Student: Which surface of the target, a putative thioesterase from Pseudomonadota, does this nanobody cover? Both chains are numbered sequentially, with no antibody scheme.

Target: MSRLPPSGRSRFVAFMELQTRWEDNDIYGHMNNVVHYKLFDTAVNQWLIEAGLLDPLNGSMIGLVVETGCRYHAEAAFPDRISAGIAVERLGGSSVTYEIGLYRNEAQKAFADGRFVHVYVDKATRRPVALPELWREKLAEICR

Starting nanobody: EVQLVESGGGLVQAGGSLRLSCVASGITISNDVLAWYRQPPGNERDWVATIYKKLTRYADSVKGRFTVSRDNAKNTLYLQMNSLEPEDTATYYCWDHNNEIWGQGTLVTVSS

In silico complex, binder last:
């Protein structure tokens, strides 16, 4: 009765195309529920890299995951194609709350959606750092 | 002291219009990512609109009826709401992403 409906694609700003793999399916032929978190992680970090923000090898700033959550609405499985919709729900001083929706094939309703929270820190000291202006500008473009 | 204060809410008949204001004090909002949210009675807070520089974005439910804008000289965020319907009844909040603050809210009631 009071369950939240699956997110529609219009809730998101950027989309990353991801693939399923044979090993994603559990013994019953459906995506194992831990795979969804890997998809969230991949979508966010790939977007950051493609936006020119994250440099995993040479950058001095990294994102630490401090919270994730997922709601499951429907089944997905290999060989479904995955479209991951991303938006920024909160853009803080050193933290970003991402919202992600996962869509199989041509579906218009998410089979899973959730939250993914990063705190950005100096790689060496692990202390929070203020997001640089370029980061704020790019992230603002996908804020909701 | 840093705060956001909404005003302009009230009771309006369906089909009517209202303009909400959100005045910022203690901060300058001209380059901030600003948003309007609303909380219908007994429900979660829902996103309505976002403005950043020249970029605006709207929830599907309000697109074409609501317009977000700002006046940097007055340090004020606006939401023009036209063609109001009973489902628009909610407490409306402004949100500043950069400073991570909410306003107090202003109640809008749309009657049939």
């Amino acid at each position: 009765m009071s369950r939240l409906p699956p997110s529609g694609r219009s809730r998101f700003v950027a989309f990353m195309e991801l693939q399923t793999r044979w090993e994603d399916n559990d013994i019953y032929g459906h995506m194992n529920n831990v795979v969804h978190y890997k998809l969230f992680d991949t979508a966010v970090n790939q977007w950051l890299i493609e936006a020119g923000l994250l440099d995993p090898l040479n950058g001095s700033m990294i994102g630490l995951v401090v919270e994730t959550g997922c709601r499951y609405h429907a089944e997905a499985a290999f060989p479904d194609r995955i479209s991951a919709g991303i938006a920024v729900e909160r853009l803080g001083g050193s933290s970003v709350t991402y919202e992600i929706g996962l869509y199989r094939n041509e579906a218009q309703k998410a089979f899973a959606d959730g939250r993914f929270v990063h705190v950005y820190v100096d790689k060496a000291t692990r202390r929070p750092v203020a997001l640089p202006e370029l980061w704020r500008e790019k992230l603002a473009e996908i804020c909701r | 002291e840093v705060q956001l204060v909404e005003s302009g809410g009230g009771l309006v008949q369906a089909g009517g219009s209202l303009r909400l204001s959100c005045v910022a004090s203690g901060i300058t909002i001209s380059n901030d990512v600003l948003a309007w949210y609303r909380q219908p009675p007994g429900n979660e807070r829902d996103w309505v609109a976002t403005i950043y520089k020249k970029l605006t974005r709207y929830a599907d439910s309000v697109k074409g009826r609501f317009t977000v804008s700002r006046d940097n000289a007055k340090n004020t965020l606006y939401l023009q709401m036209n063609s109001l319907e009973p489902e628009d009844t909610a407490t409306y909040y402004c949100w500043d992403h950069n400073n991570e603050i909410w306003g107090q809210g202003t109640l809008v009631t749309v009657s049939s």

Tutor: It covers the target's strand around R90, the adjoining loop, and the last helix and tail, ending at R144. All structures and binding effects here come from prediction, not experiment.

Student: Binder R57 touches target V13 and hydrogen-bonds to the E141 and C143 backbone, while binder N98 grazes target L91 and R136. What is the verdict on R57K with N98Y?

Tutor: Favourable; predicted binding rises, and this mutant becomes the parent sequence. K57 bonds to the backbone of target A140, E141 and C143. Y98 lies against target G92 and G93 and makes a backbone hydrogen bond with R90. Either replacement could be responsible.

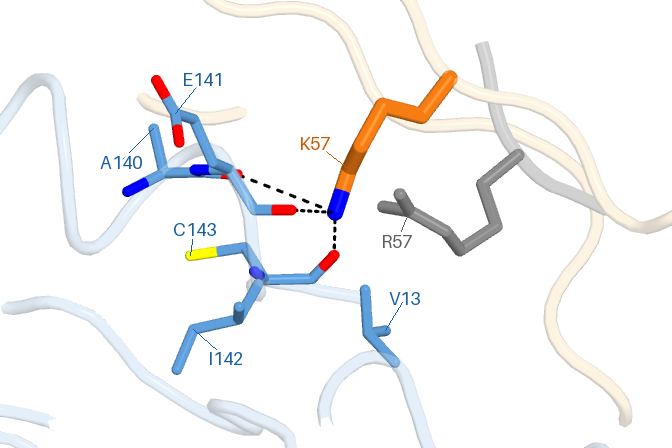
R57K near target V13, A140, E141 and C143, with the old side chain gray, the new one orange and target residues blue. The close-ups each come from a single predicted structure, whose polar contacts are dashed; the text follows the consensus of the predictions, so the two can differ.

Student: Binder N31 has no steady contact, while W95 rests on target R90 and bonds to the E89 backbone. How would you characterise N31Y with W95Q?

Tutor: Predicted binding suffers badly, and no reliable pose emerges. Losing the ring against R90 may matter, but N31Y is not tested separately.

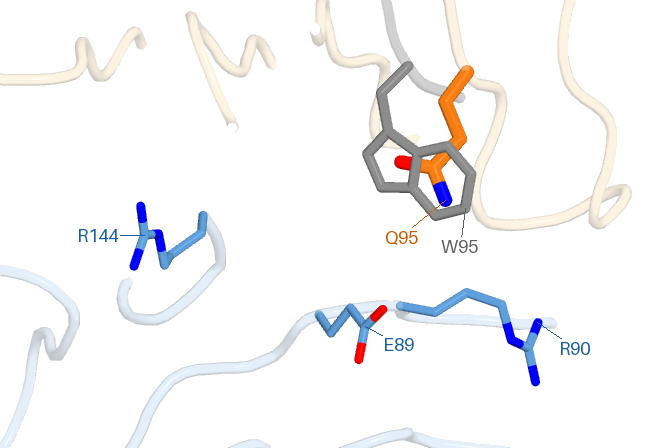
W95Q near target E89, R90 and R144.

Student: Binder V33 touches target C143, and binder E100 forms a salt bridge with target R90. Might V33F with E100S bind more poorly?

Tutor: Yes, much poorer binding is expected, with no dependable placement. Phenylalanine may crowd the site, though the pairing leaves the cause open.

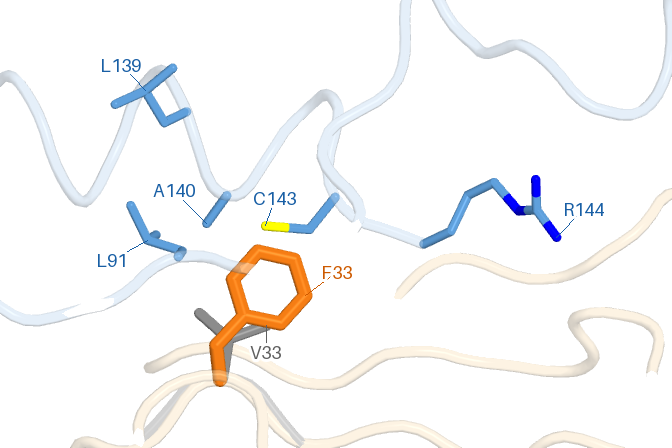
V33F overlaid near target L91, A140 and C143.

Student: Binder Y98 lies on target G92 and G93. Does Y98R help or harm?

Tutor: It harms predicted binding greatly. Arginine sits against target R136, so like charges probably repel, and the ring's fit over the glycines is lost.

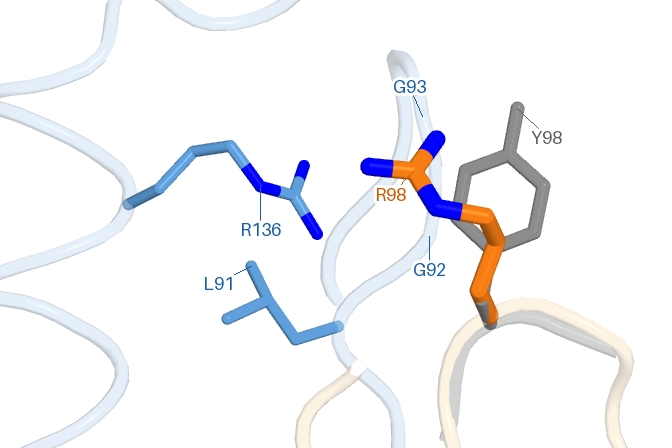
Y98R near target G92, G93 and R136.

Student: Binder T50 hydrogen-bonds to the target's R144 backbone. If we make T50I, do we lose affinity?

Tutor: Yes, predicted affinity falls. Isoleucine touches target C143, and binder K57 stops packing against target E141. The greasy contact apparently cannot replace threonine's hydrogen bond.

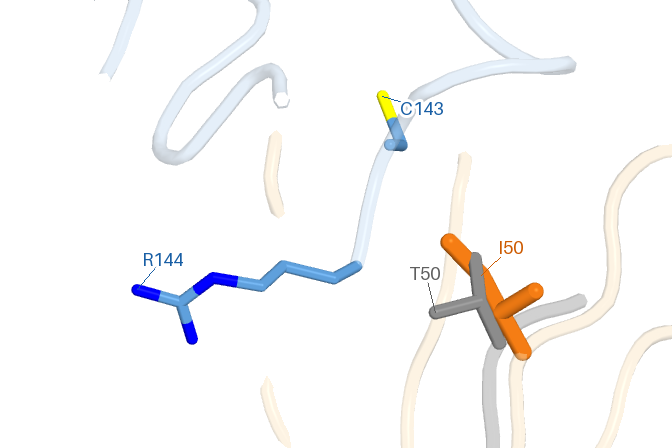
T50I near target C143 and R144.

Student: Binder N31 lacks a lasting contact, and E100 pairs with target R90. Your verdict on N31S with E100R?

Tutor: Strongly unfavourable for predicted binding. S31 also finds no partner, while R100 brings positive charge against target R90. Repulsion is plausible, though not isolated.

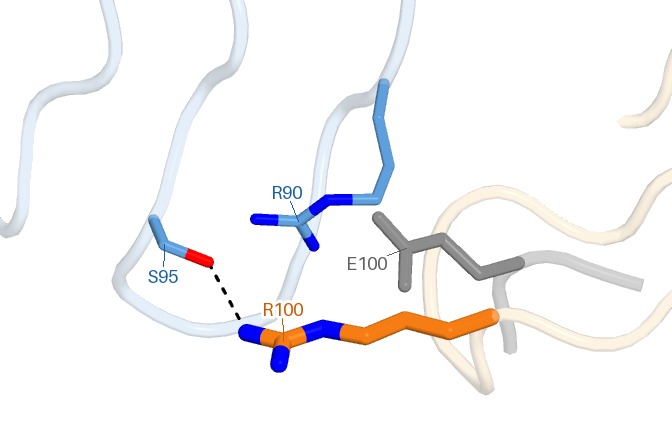
E100R near target R90 and S95.

Student: What is the effect of V33I, where the binder's valine meets target C143?

Tutor: Modelled binding suffers. Isoleucine reaches target L91 and A140 as well as C143, so more contact need not help. Space may be tight here.

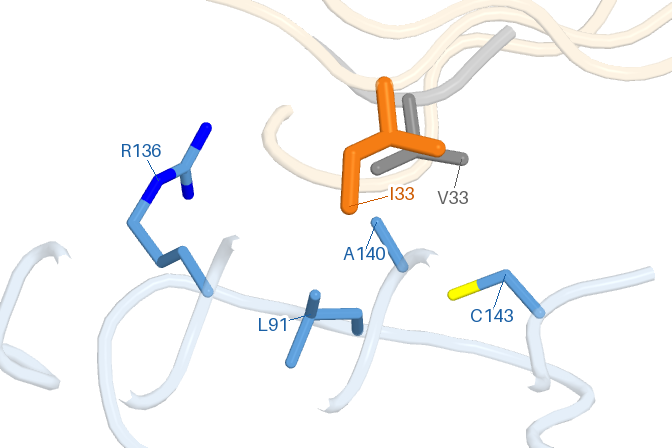
V33I near target L91, A140 and C143.

Student: Might T50Y, replacing the binder threonine bonded to target R144, weaken binding?

Tutor: Yes, far weaker binding is expected, and the pose is uncertain. Together with T50I, this suggests a need for something small and polar.

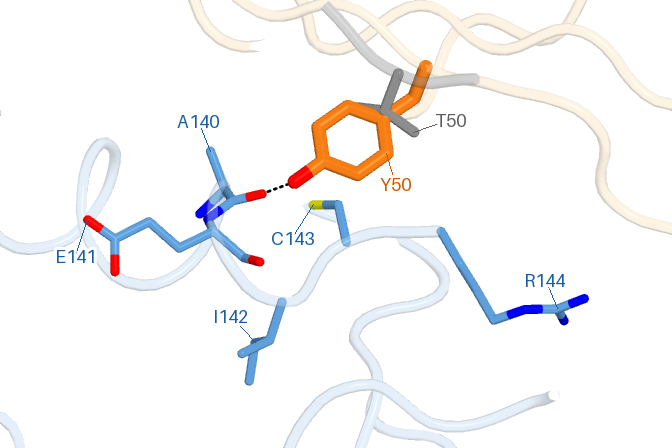
T50Y near target C143 and R144.

Student: Binder K57 bonds to the backbone of target A140, E141 and C143. Does K57Y help or harm?

Tutor: It harms predicted binding severely, leaving no trustworthy pose. Backbone carbonyls at the end of a helix welcome a flexible, positive donor, which tyrosine presumably cannot imitate.

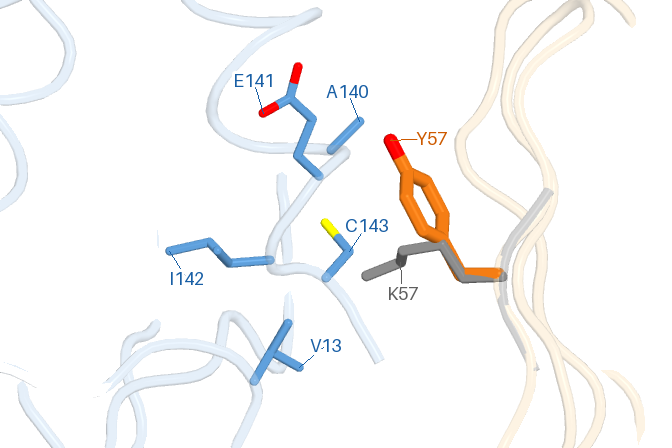
K57Y overlaid near target A140, E141 and C143.

Student: Binder K53 forms a salt bridge with target E133, and K57 holds that helix end. Do K53H and K57R cost affinity?

Tutor: No, we gain predicted affinity, and this becomes the parent sequence. H53 only brushes E133, while R57 touches target V13 and E141 and bonds to the E141 and C143 backbone. The salt bridge seems dispensable, but neither replacement can take sole credit.

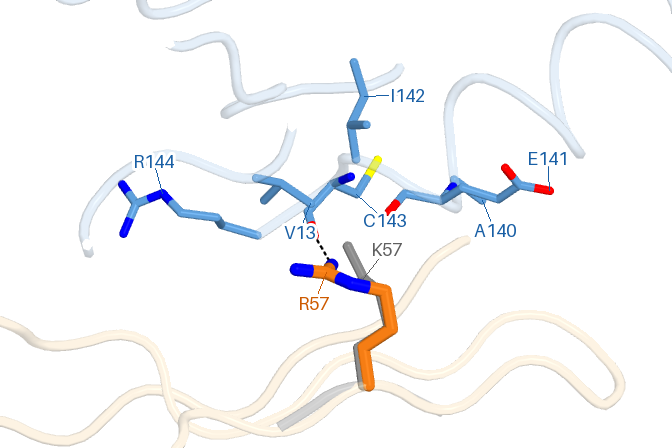
K57R near target V13, E141 and C143.

Student: Binder E100 still has its salt bridge to target R90. How do you judge E100G?

Tutor: Favourable; computed binding goes up, giving a new parent sequence. Glycine hardly meets R90, and binder Y98 gains contact with target R136. Perhaps glycine lets the loop settle better, outweighing the lost charge pair.

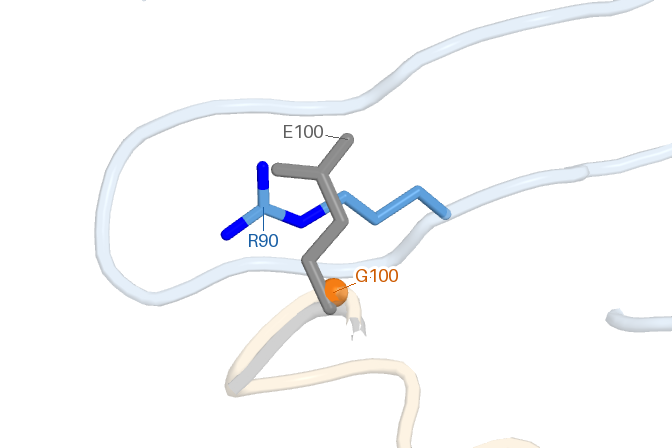
E100G near target R90.

Student: How would you characterise G100D, given that the binder's glycine only skims target R90?

Tutor: Predicted binding suffers heavily. Aspartate lies against R90, and binder W47 gains a bond to the target's R144 backbone. However, binder Y37 loses its hold on R144, and W95 its bond to target E89. A side chain here may shift the surrounding fit, even with a complementary charge.

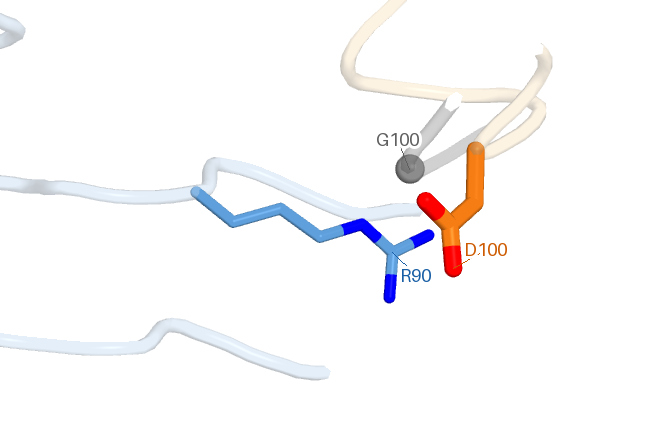
G100D near target R90.

Student: Binder R57 holds the helix end. Binder H97 bonds to the backbone of target E89, L91 and R144 and nestles against R90 and C143. Might R57K with H97F bind more poorly?

Tutor: Yes, far poorer binding is expected. The nanobody adopts another pose, with F97 on target S94, V119, V121 and P128, and K57 grazing target V65. Since an earlier parent sequence carries K57, I suspect the loss of histidine.

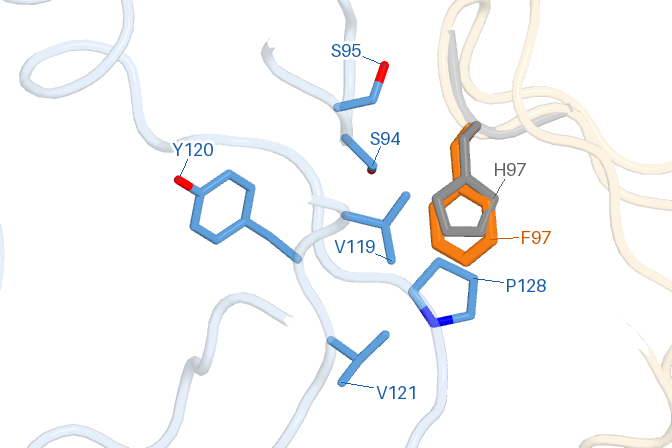
H97F with target S94, V119, V121 and P128.

Student: Does H97L alone help or harm, where the binder's histidine links the target's strand and tail?

Tutor: It harms predicted binding greatly, and no convincing pose remains. Leucine offers bulk but no side-chain hydrogen bonds, which probably explains it.

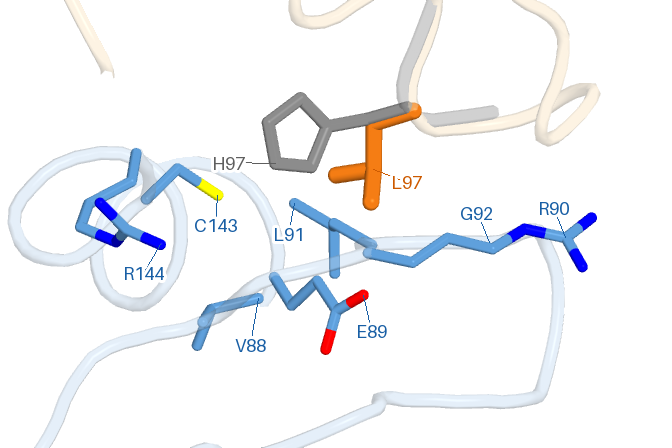
H97L overlaid near target E89, L91 and R144.

Student: If H97V replaces that same linking histidine, do we lose affinity?

Tutor: Yes, predicted affinity falls steeply, again without a settled pose. A smaller nonpolar residue fares no better, so size alone seems not to be the problem.

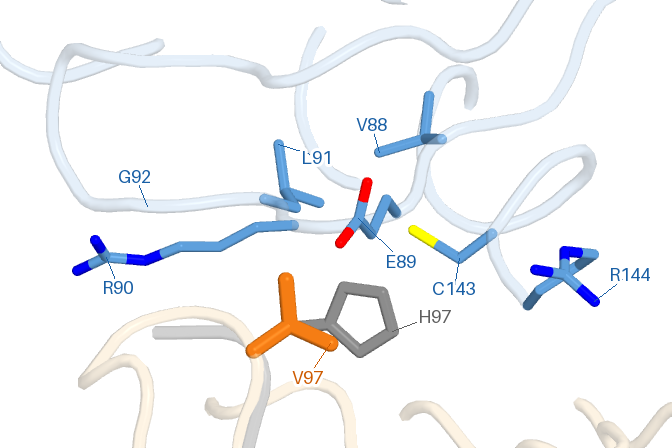
H97V overlaid near target E89, L91 and R144.

Student: Binder V33 touches target A140 and C143, and H97 has its backbone partners. What verdict for V33I with H97E?

Tutor: Very unfavourable for predicted binding, with no credible placement. Glutamate cannot normally donate hydrogen bonds to carbonyls, and V33I is unfavourable alone, so both may contribute.

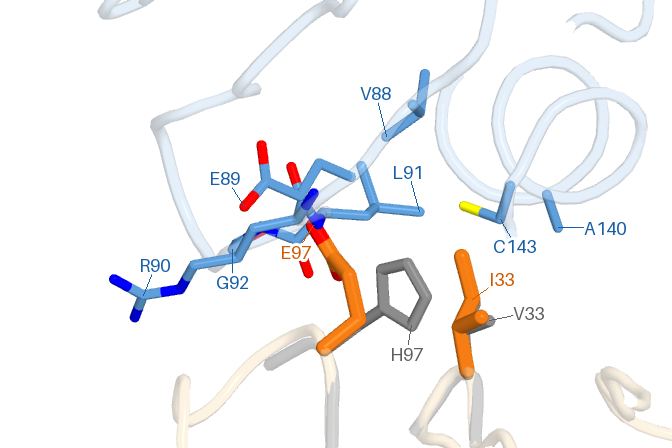
H97E and V33I overlaid near target E89, L91, A140 and C143.

Student: Binder N99 makes only glancing contact with target R90. What is the effect of N99S?

Tutor: Predicted binding suffers. Serine touches R90 just as lightly, so the contacts do not explain the drop.

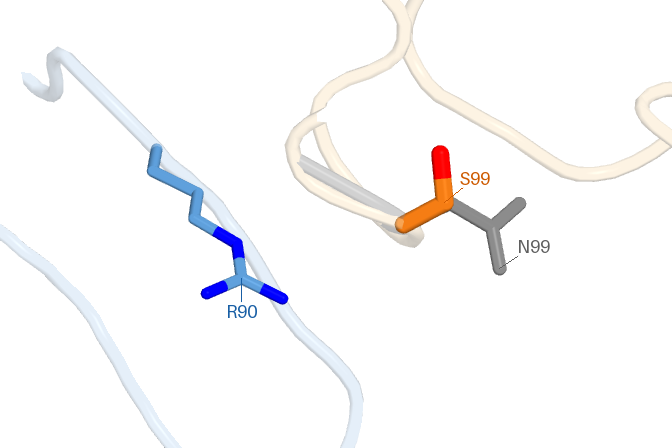
N99S near target R90.

Student: Which design comes out best overall?

Tutor: The E100G mutant, predicted to bind far better than the start, with a confidently modelled interface. It carries K53H, N98Y and E100G, with position 57 back to arginine.

Its sequence is: EVQLVESGGGLVQAGGSLRLSCVASGITISNDVLAWYRQPPGNERDWVATIYHKLTRYADSVKGRFTVSRDNAKNTLYLQMNSLEPEDTATYYCWDHYNGIWGQGTLVTVSS

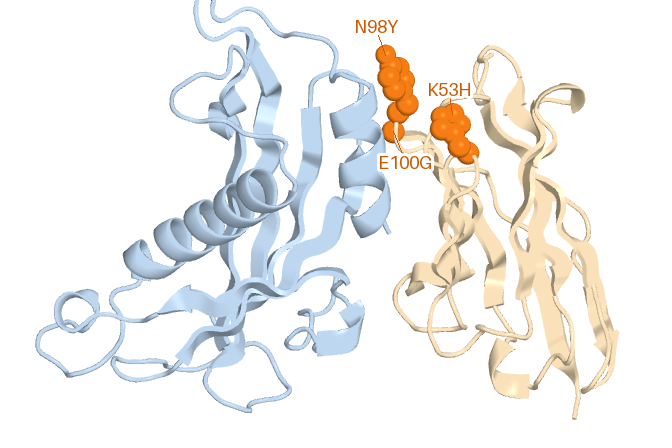
The whole final complex, with the target pale blue, the binder pale orange and side chains that differ from the start as orange spheres.

Student: So what does this target want from a binder?

Tutor: The predictions favour hydrogen bonds to its exposed backbone. Binder H97 is central, joining the target's E89 to L91 strand with R144. A long, positive side chain at binder position 57 suits the helix end. The binder's aromatics line the site: W95 on target R90, Y98 over the glycine loop, Y52 along the helix, and Y37 and W47 against R144. Small residues are favoured at three binder positions, valine at 33, threonine at 50 and glycine at 100, and asparagine is preferred to serine at 99.

The predictions argue against replacing H97, adding bulk at 33 or 50, putting tyrosine at 57, or bringing positive charge close to target R90 or R136. Nor is a salt bridge automatically worth keeping, since the best design gives up those at binder positions 53 and 100.